# Side-chain replacements in a minibinder against a YlxQ family protein

The binder covered a surface formed by two helices and adjoining loops of its target, a YlxQ family RNA-binding protein from Bacillales. This surface had a hydrophobic center and a polar, largely basic rim. All structures and binding outcomes described here were computed, not measured.

Target sequence: MKKQSNWESILGLAQRAGKIISGEELVVREIRRKKARLVLLAGDASENTKKKITDKAHYYKVPVVFVDNRASLGHAIGKEHRVTAAVLDEGFANKLIAILGQ

Starting binder, 83 residues: SKRYAKKVLKEVGEALKKYLENLKEEANSAEEYLREAFDMIRELRDLIFKDKKFDLSEEEKEEFFKEAYEFALKLGREKAARQ

Here is the predicted structure of the unmutated complex.
């Protein structure tokens, strides 16, 4: 079965377009400001981080998807390691949800 | 600033070409490739024309997207020729 386009390429494009922020504090801020349209969490984030981010996103009705690990997430957005990032554009968020989400 | 917006748009263009090249290789057919490619370019167009952070002239934005569509079509023809 052929998968859709690589989520890393789509995320990288969104980053270059200025529609990605990363880091736990900034992600929580943009969730609270209702600017986050999608939250990505690395599967290797700590259980405390996963719970904190997932609970906050759920409260504000922001979808959450998981990616393999912090190295993959970081490299997709031109960083080394990132445990979480938020997508600020609904169109990019919808494309990523279609590929990664449930 | 306009210089910063031009730099960002150039970087978006390079990322778009990489995305389209990967899409060409992964798609099952030239038709599937073109459908997905045009969908992505339309999404970027809506974003860039709507977002005031891209402080560029309409002509500069239109030229960027003219080149993007031409590149997408070129890759579509290459894929069709190989299949």
């Amino acid at each position: 079965m052929k998968k859709q386009s690589n989520w890393e390429s789509i995320l990288g494009l969104a980053q270059r377009a200025g529609k990605i922020i990363s880091g736990e504090e900034l992600v929580v801020r943009e969730i609270r400001r209702k600017k986050a349209r999608l939250v990505l969490l690395a599967g290797d984030a700590s259980e405390n981080t996963k719970k904190k981010i997932t609970d906050k996103a759920h409260y504000y009705k922001v979808p959450v998807v998981f990616v393999d690990n912090r190295a993959s997430l970081g490299h997709a957005i031109g960083k080394e390691h990132r445990v979480t990032a938020a997508v600020l554009d609904e169109g990019f968020a919808n494309k990523l949800i279609a590929i990664l989400g449930q | 600033s306009k210089r910063y917006a031009k730099k960002v748009l150039k970087e978006v263009g390079e990322a778009l070409k990489k995305y389209l090249e990967n899409l060409k290789e992964e798609a099952n057919s030239a038709e599937e490739y073109l459908r997905e490619a045009f969908d992505m370019i339309r999404e970027l167009r809506d974003l860039i024309f709507k977002d005031k952070k891209f402080d560029l002239s309409e002509e500069e934005k239109e030229e960027f997207f003219k080149e993007a569509y031409e590149f997408a079509l070129k890759l579509g023809r290459e894929k069709a020729a190989r299949q």

Binder helix 1 lay along target S9, I10, L13, R16 and A17, while helix 2 reached across to target K19, F92 and K95. Each candidate was made from, and compared with, the best design up to that point, called the working design.

## Helix 2 opposite target K19 and F92

L23I with L47F was predicted to impair binding severely. Binder L47 had rested against target A17, K19 and F92, whereas L23, in helix 1, had made no consistent contact. The candidate could not be placed reliably on the target. Phenylalanine may have been too bulky, but its effect was not isolated.

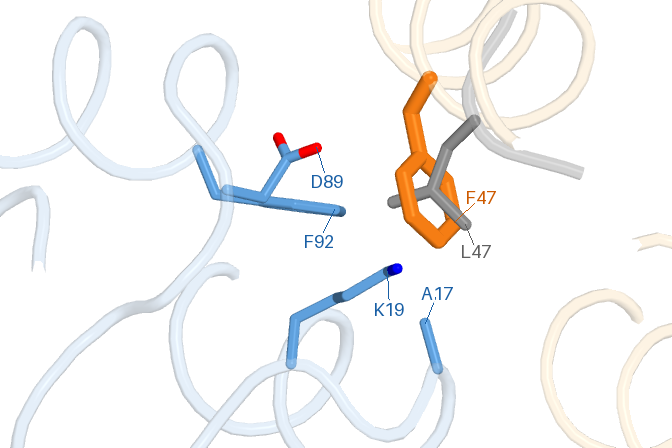
Binder L47F beside target A17, K19, D89 and F92, with the old side chain gray, the new one orange and target residues blue. Dashes in these pictures mark polar contacts in a single prediction; a bond that most other predictions lack is treated as absent in the text.

Relative to the working design, D39E with L47A seemed to leave predicted complex formation unaffected. In helix 2, alanine kept only the contact with target F92. E39 retained the salt bridge to target K95 and also leaned against it, binder E36 gained a bridge to that lysine, and binder E43 no longer sat close to the like-charged target D89. Gains and losses may have canceled.

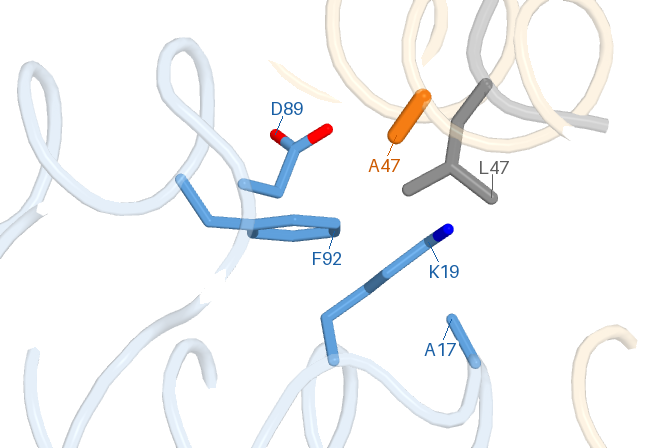
Binder L47A with target A17, K19, D89 and F92.

With A27M and L47F, predicted affinity sank below that of the working design. Binder A27, a loop residue, had no regular partner on the target, and no dependable bound arrangement emerged. Both candidates carrying F47 had now fared poorly, which cast suspicion on the ring without proving it responsible.

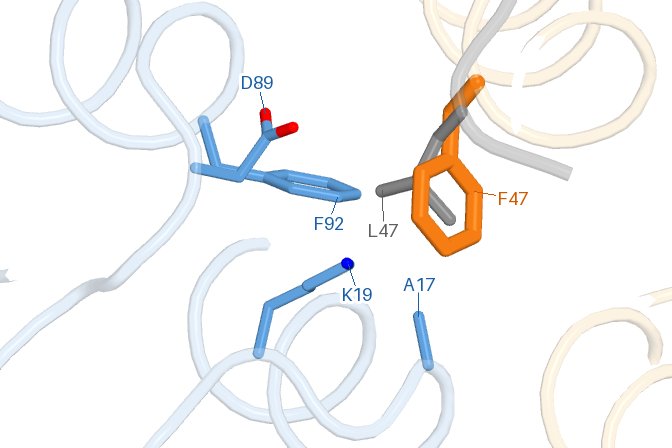
Binder L47F with target A17, K19, D89 and F92.

## The connecting loop and helix 1

N28S against the working design was a tie in predicted binding. Neither asparagine nor serine at this loop position engaged the target consistently. A new contact between binder A15 and target R16 brought no evident benefit.

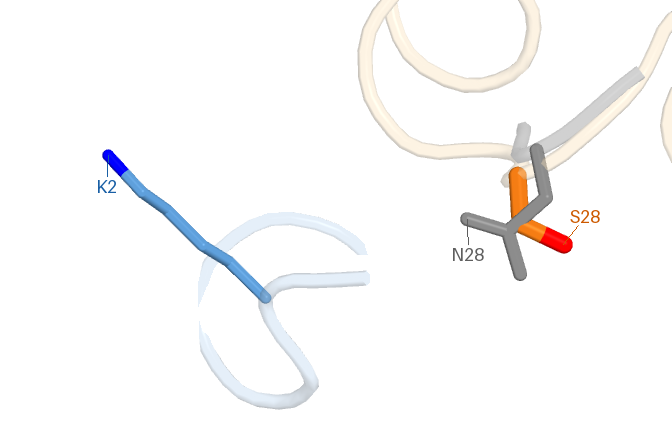
Binder N28S with target K2.

A15D with A27V was a probable impairment of modelled binding. Binder A15, in helix 1, had touched target L13, and the candidate's placement was uncertain. A carboxylate against that leucine would plausibly be costly to desolvate, although the valine in the loop could also have contributed.

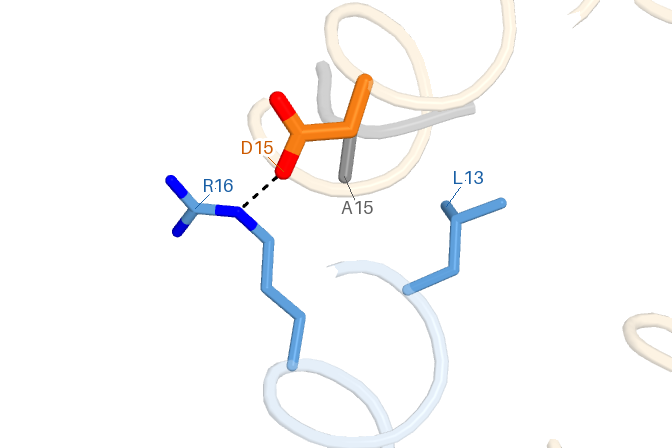
Binder A15D with target L13 and R16.

## The rim around target R16, D89 and K95

D46R seemed to favor complex formation in the prediction, and it entered the working design. Neither residue at this helix 2 position held a steady target contact, and binder E43 lost its contact with target K95, so the contacts did not explain the gain. Later models showed R46 in a salt bridge with target D89, suggesting that the charge reversal suited this acidic spot.

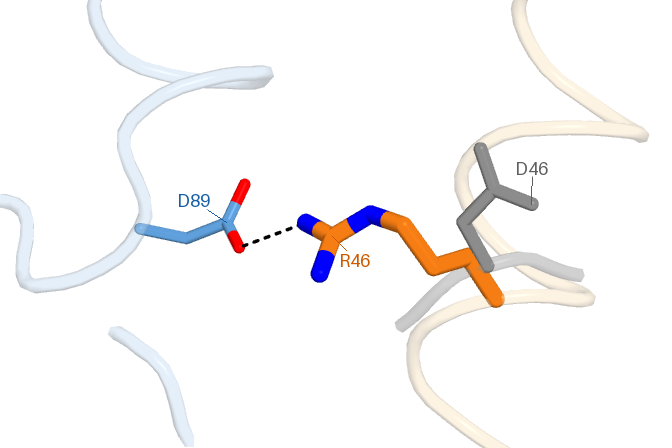
Binder D46R with target D89.

The L47I candidate's predicted affinity rose above that of the working design, and the replacement was kept. Isoleucine touched target K19, D89 and F92, as leucine had in the working design. Elsewhere, binder Y19 gained contact with target L13, and binder E43 with target F92. The β-branched side chain may have let both helices settle more closely.

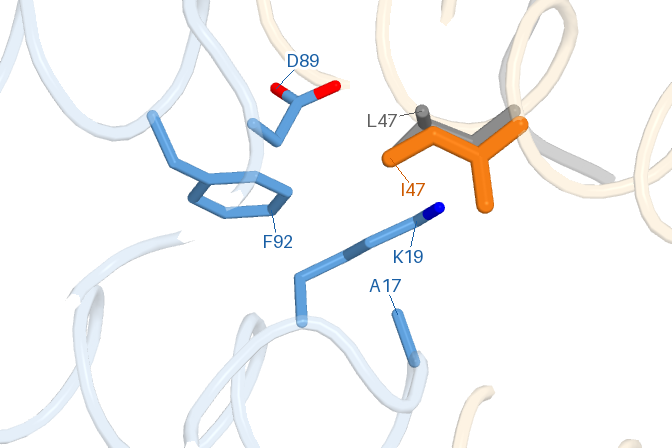
Binder L47I with target A17, K19, D89 and F92.

E11D and the working design came out even in computed binding. Binder E11, in helix 1, had formed a salt bridge with target R16, which the shorter aspartate only grazed. The bridge therefore appeared to contribute little.

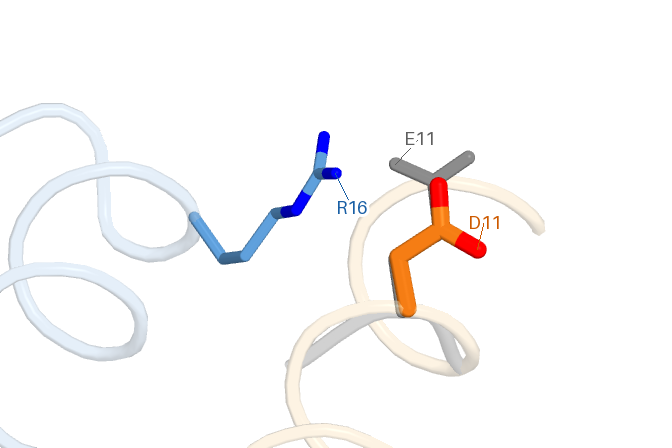
Binder E11D with target R16.

D39S with E43T was a probable improvement in predicted binding, and both were carried forward. S39 exchanged the salt bridge to target K95 for a hydrogen bond. T43 preserved the contacts with target G91 and F92 while removing a negative charge near target D89. Relief of that repulsion was a plausible cause, but neither replacement was tested alone.

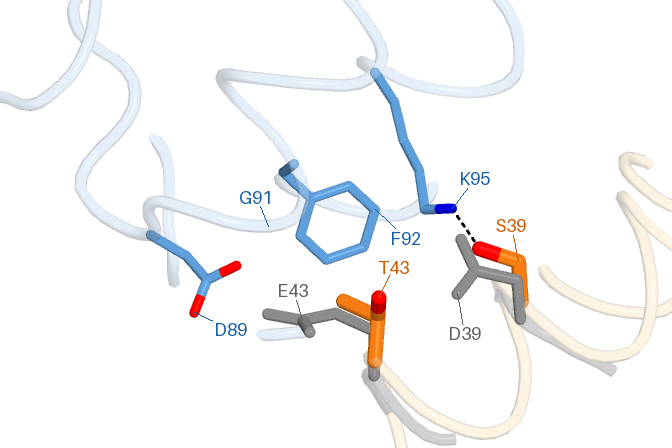
Binder E43T and D39S with target D89, G91, F92 and K95.

## The hydrophobic center and the end of helix 1

E26T seemed to make no difference to modelled complex formation. Binder E26, at the end of helix 1, had lain against target N6. Threonine hydrogen-bonded to N6 and touched target M1, and binder N22 also bonded to N6. Such exposed bonds may gain little over bonds to water.

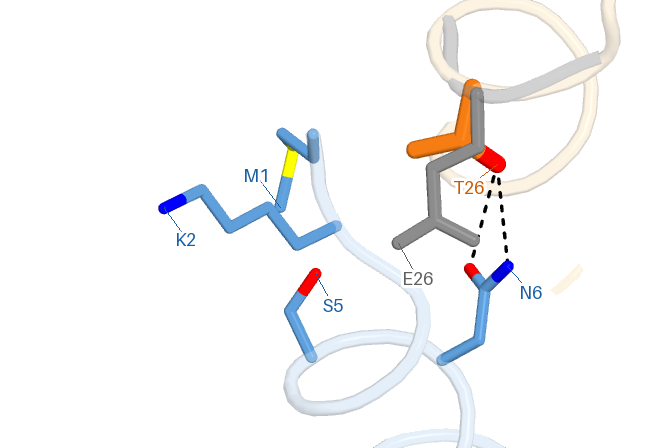
Binder E26T with target M1, K2, S5 and N6.

With L44R, predicted affinity fell far below that of the working design. Binder L44, in helix 2, had nestled against target L13 and F92, and the arginine candidate found no reliable position on the target. A long, charged side chain probably could not be accommodated in this nonpolar center.

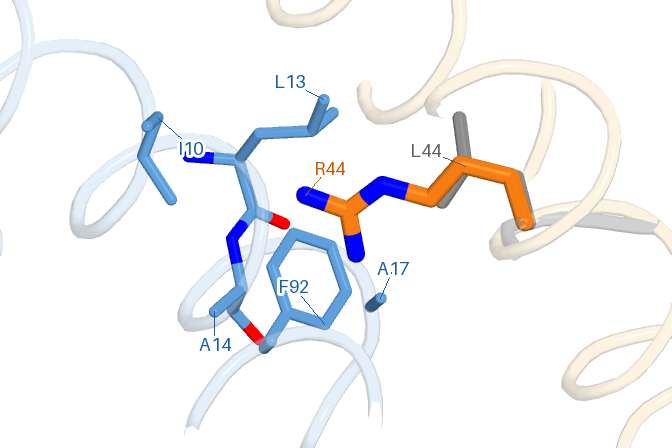
Binder L44R, laid onto the earlier design's pose, with target I10, L13, A14, A17 and F92.

I47Y against the working design gave a large predicted advantage to the working design. Tyrosine still touched target K19 and D89 and added a hydrogen bond to D89, but it lost target F92. Together with the phenylalanine candidates, this suggested that an aromatic ring fitted poorly here and that the polar bond was no substitute for nonpolar contact.

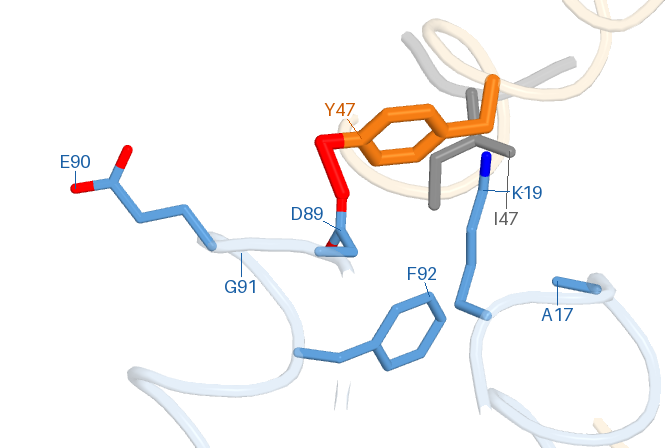
Binder I47Y with target A17, K19, D89, E90, G91 and F92.

E26L with L44N was expected to impair binding severely. The replaced residues had contacted target N6 and the target L13–F92 pair, respectively, and the new complex was too uncertain to interpret. A polar amide in the hydrophobic center was the likelier cause, given L44R, though L26 could not be excluded.

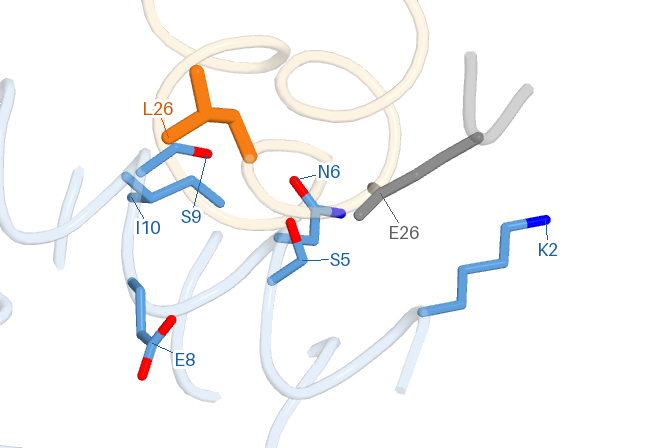
Binder E26L, laid onto the earlier design's pose, with target K2, S5, N6, E8, S9 and I10.

N28E appeared to leave predicted complex formation unchanged. Like asparagine and serine before it, glutamate made no lasting target contact from the loop, which probably explained the tolerance.

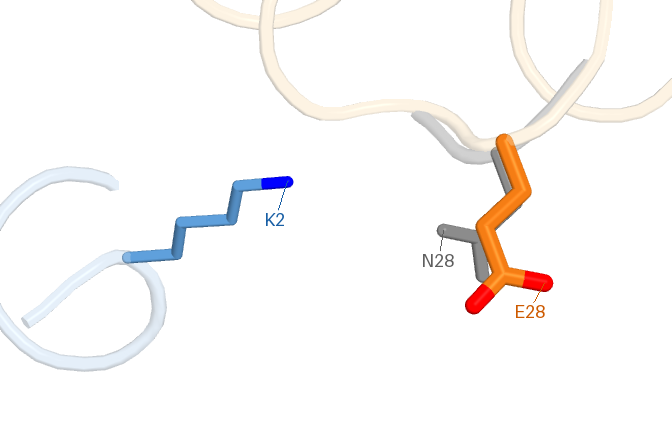
Binder N28E with target K2.

## Contacts along the target's first helix

For Y19D with R46K, predicted affinity dropped far below that of the working design. Binder Y19 had covered target S9, I10 and L13; aspartate hydrogen-bonded to S9 and still touched L13, but lost I10. K46 did not maintain arginine's salt bridge to target D89, and binder M40 lost target F92 and K95. Both helices appeared disturbed, and the cost could not be assigned to one replacement.

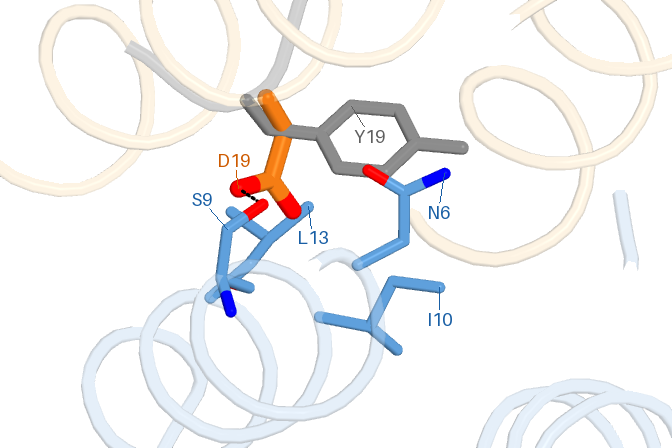
Binder Y19D with target N6, S9, I10 and L13.

E11S against the working design was a draw in predicted binding. Hydrogen bonds to target R16, including a backbone bond, took the place of the salt bridge. As with E11D, that charge pair seemed dispensable.

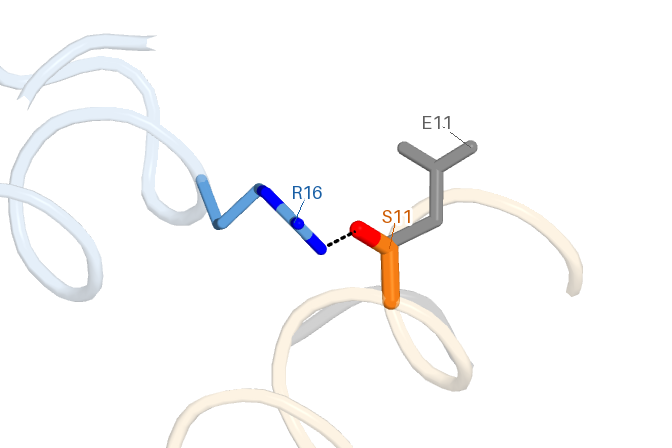
Binder E11S with target R16.

L16E with I47L probably weakened modelled binding. Binder L16, in helix 1, had pressed against target L13, which glutamate scarcely reached. L47 kept isoleucine's partners and added target A17, while binder T43 gained target K95. Leucine had already ranked below isoleucine at 47, so the cost of losing L16's hydrophobic contact remained uncertain.

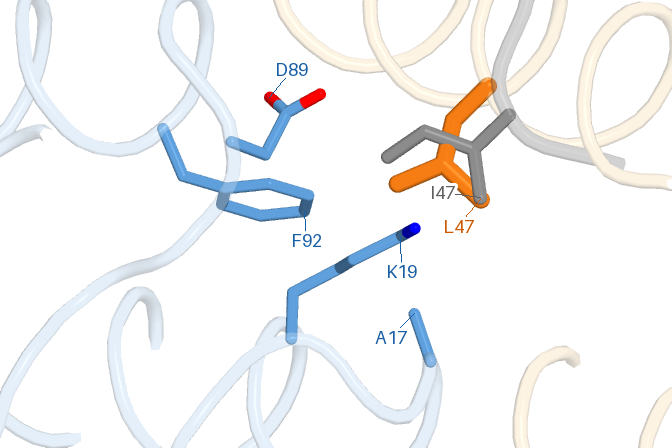
Binder I47L with target A17, K19, D89 and F92.

Relative to the working design, L44F seemed to disfavor complex formation in the prediction. Phenylalanine retained target L13 and F92 and reached target A17, but binder A15 lost target L13 and binder T43 lost target G91. The larger ring may have propped its neighbors away from the surface.

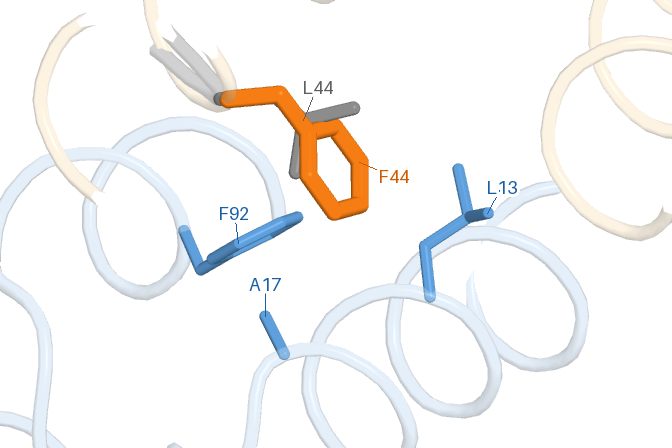
Binder L44F with target L13, A17 and F92.

## The complete interface

The best design combined D39S, E43T, D46R and L47I, all in helix 2. Its predicted binding was far better than that of the starting binder, and its interface was modelled with confidence.

Final sequence: SKRYAKKVLKEVGEALKKYLENLKEEANSAEEYLREAFSMIRTLRRIIFKDKKFDLSEEEKEEFFKEAYEFALKLGREKAARQ

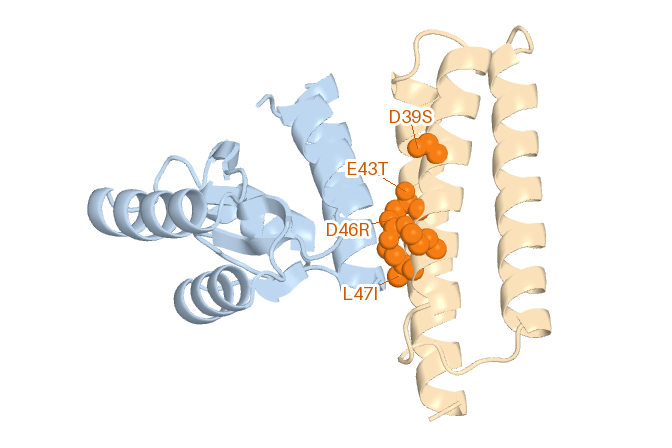
The whole final complex, with the target pale blue, the binder pale orange and side chains that differ from the start as orange spheres.

The predictions favored a closely fitted, nonpolar cover for target I10, L13 and F92, supplied by binder A15, L16, Y19, M40, L44 and I47. Leucine was the best residue tried at 44 and isoleucine at 47, while M40 was never varied. At the rim, they favored arginine at binder 46, opposite target D89, and the small hydroxyl-bearing pair S39 and T43. Binder positions 11 and 28 tolerated the polar alternatives tried, and 26 accepted threonine.

The predictions argued against aromatic rings at binder 44 or 47 and against charge at 44. Less certainly, because the replacements came in pairs, they also disfavored asparagine at 44 and acids at 15, 16 or 19. On this target, fit at the hydrophobic center and fewer acidic side chains near its D89 appeared to matter more than additional hydrogen bonds.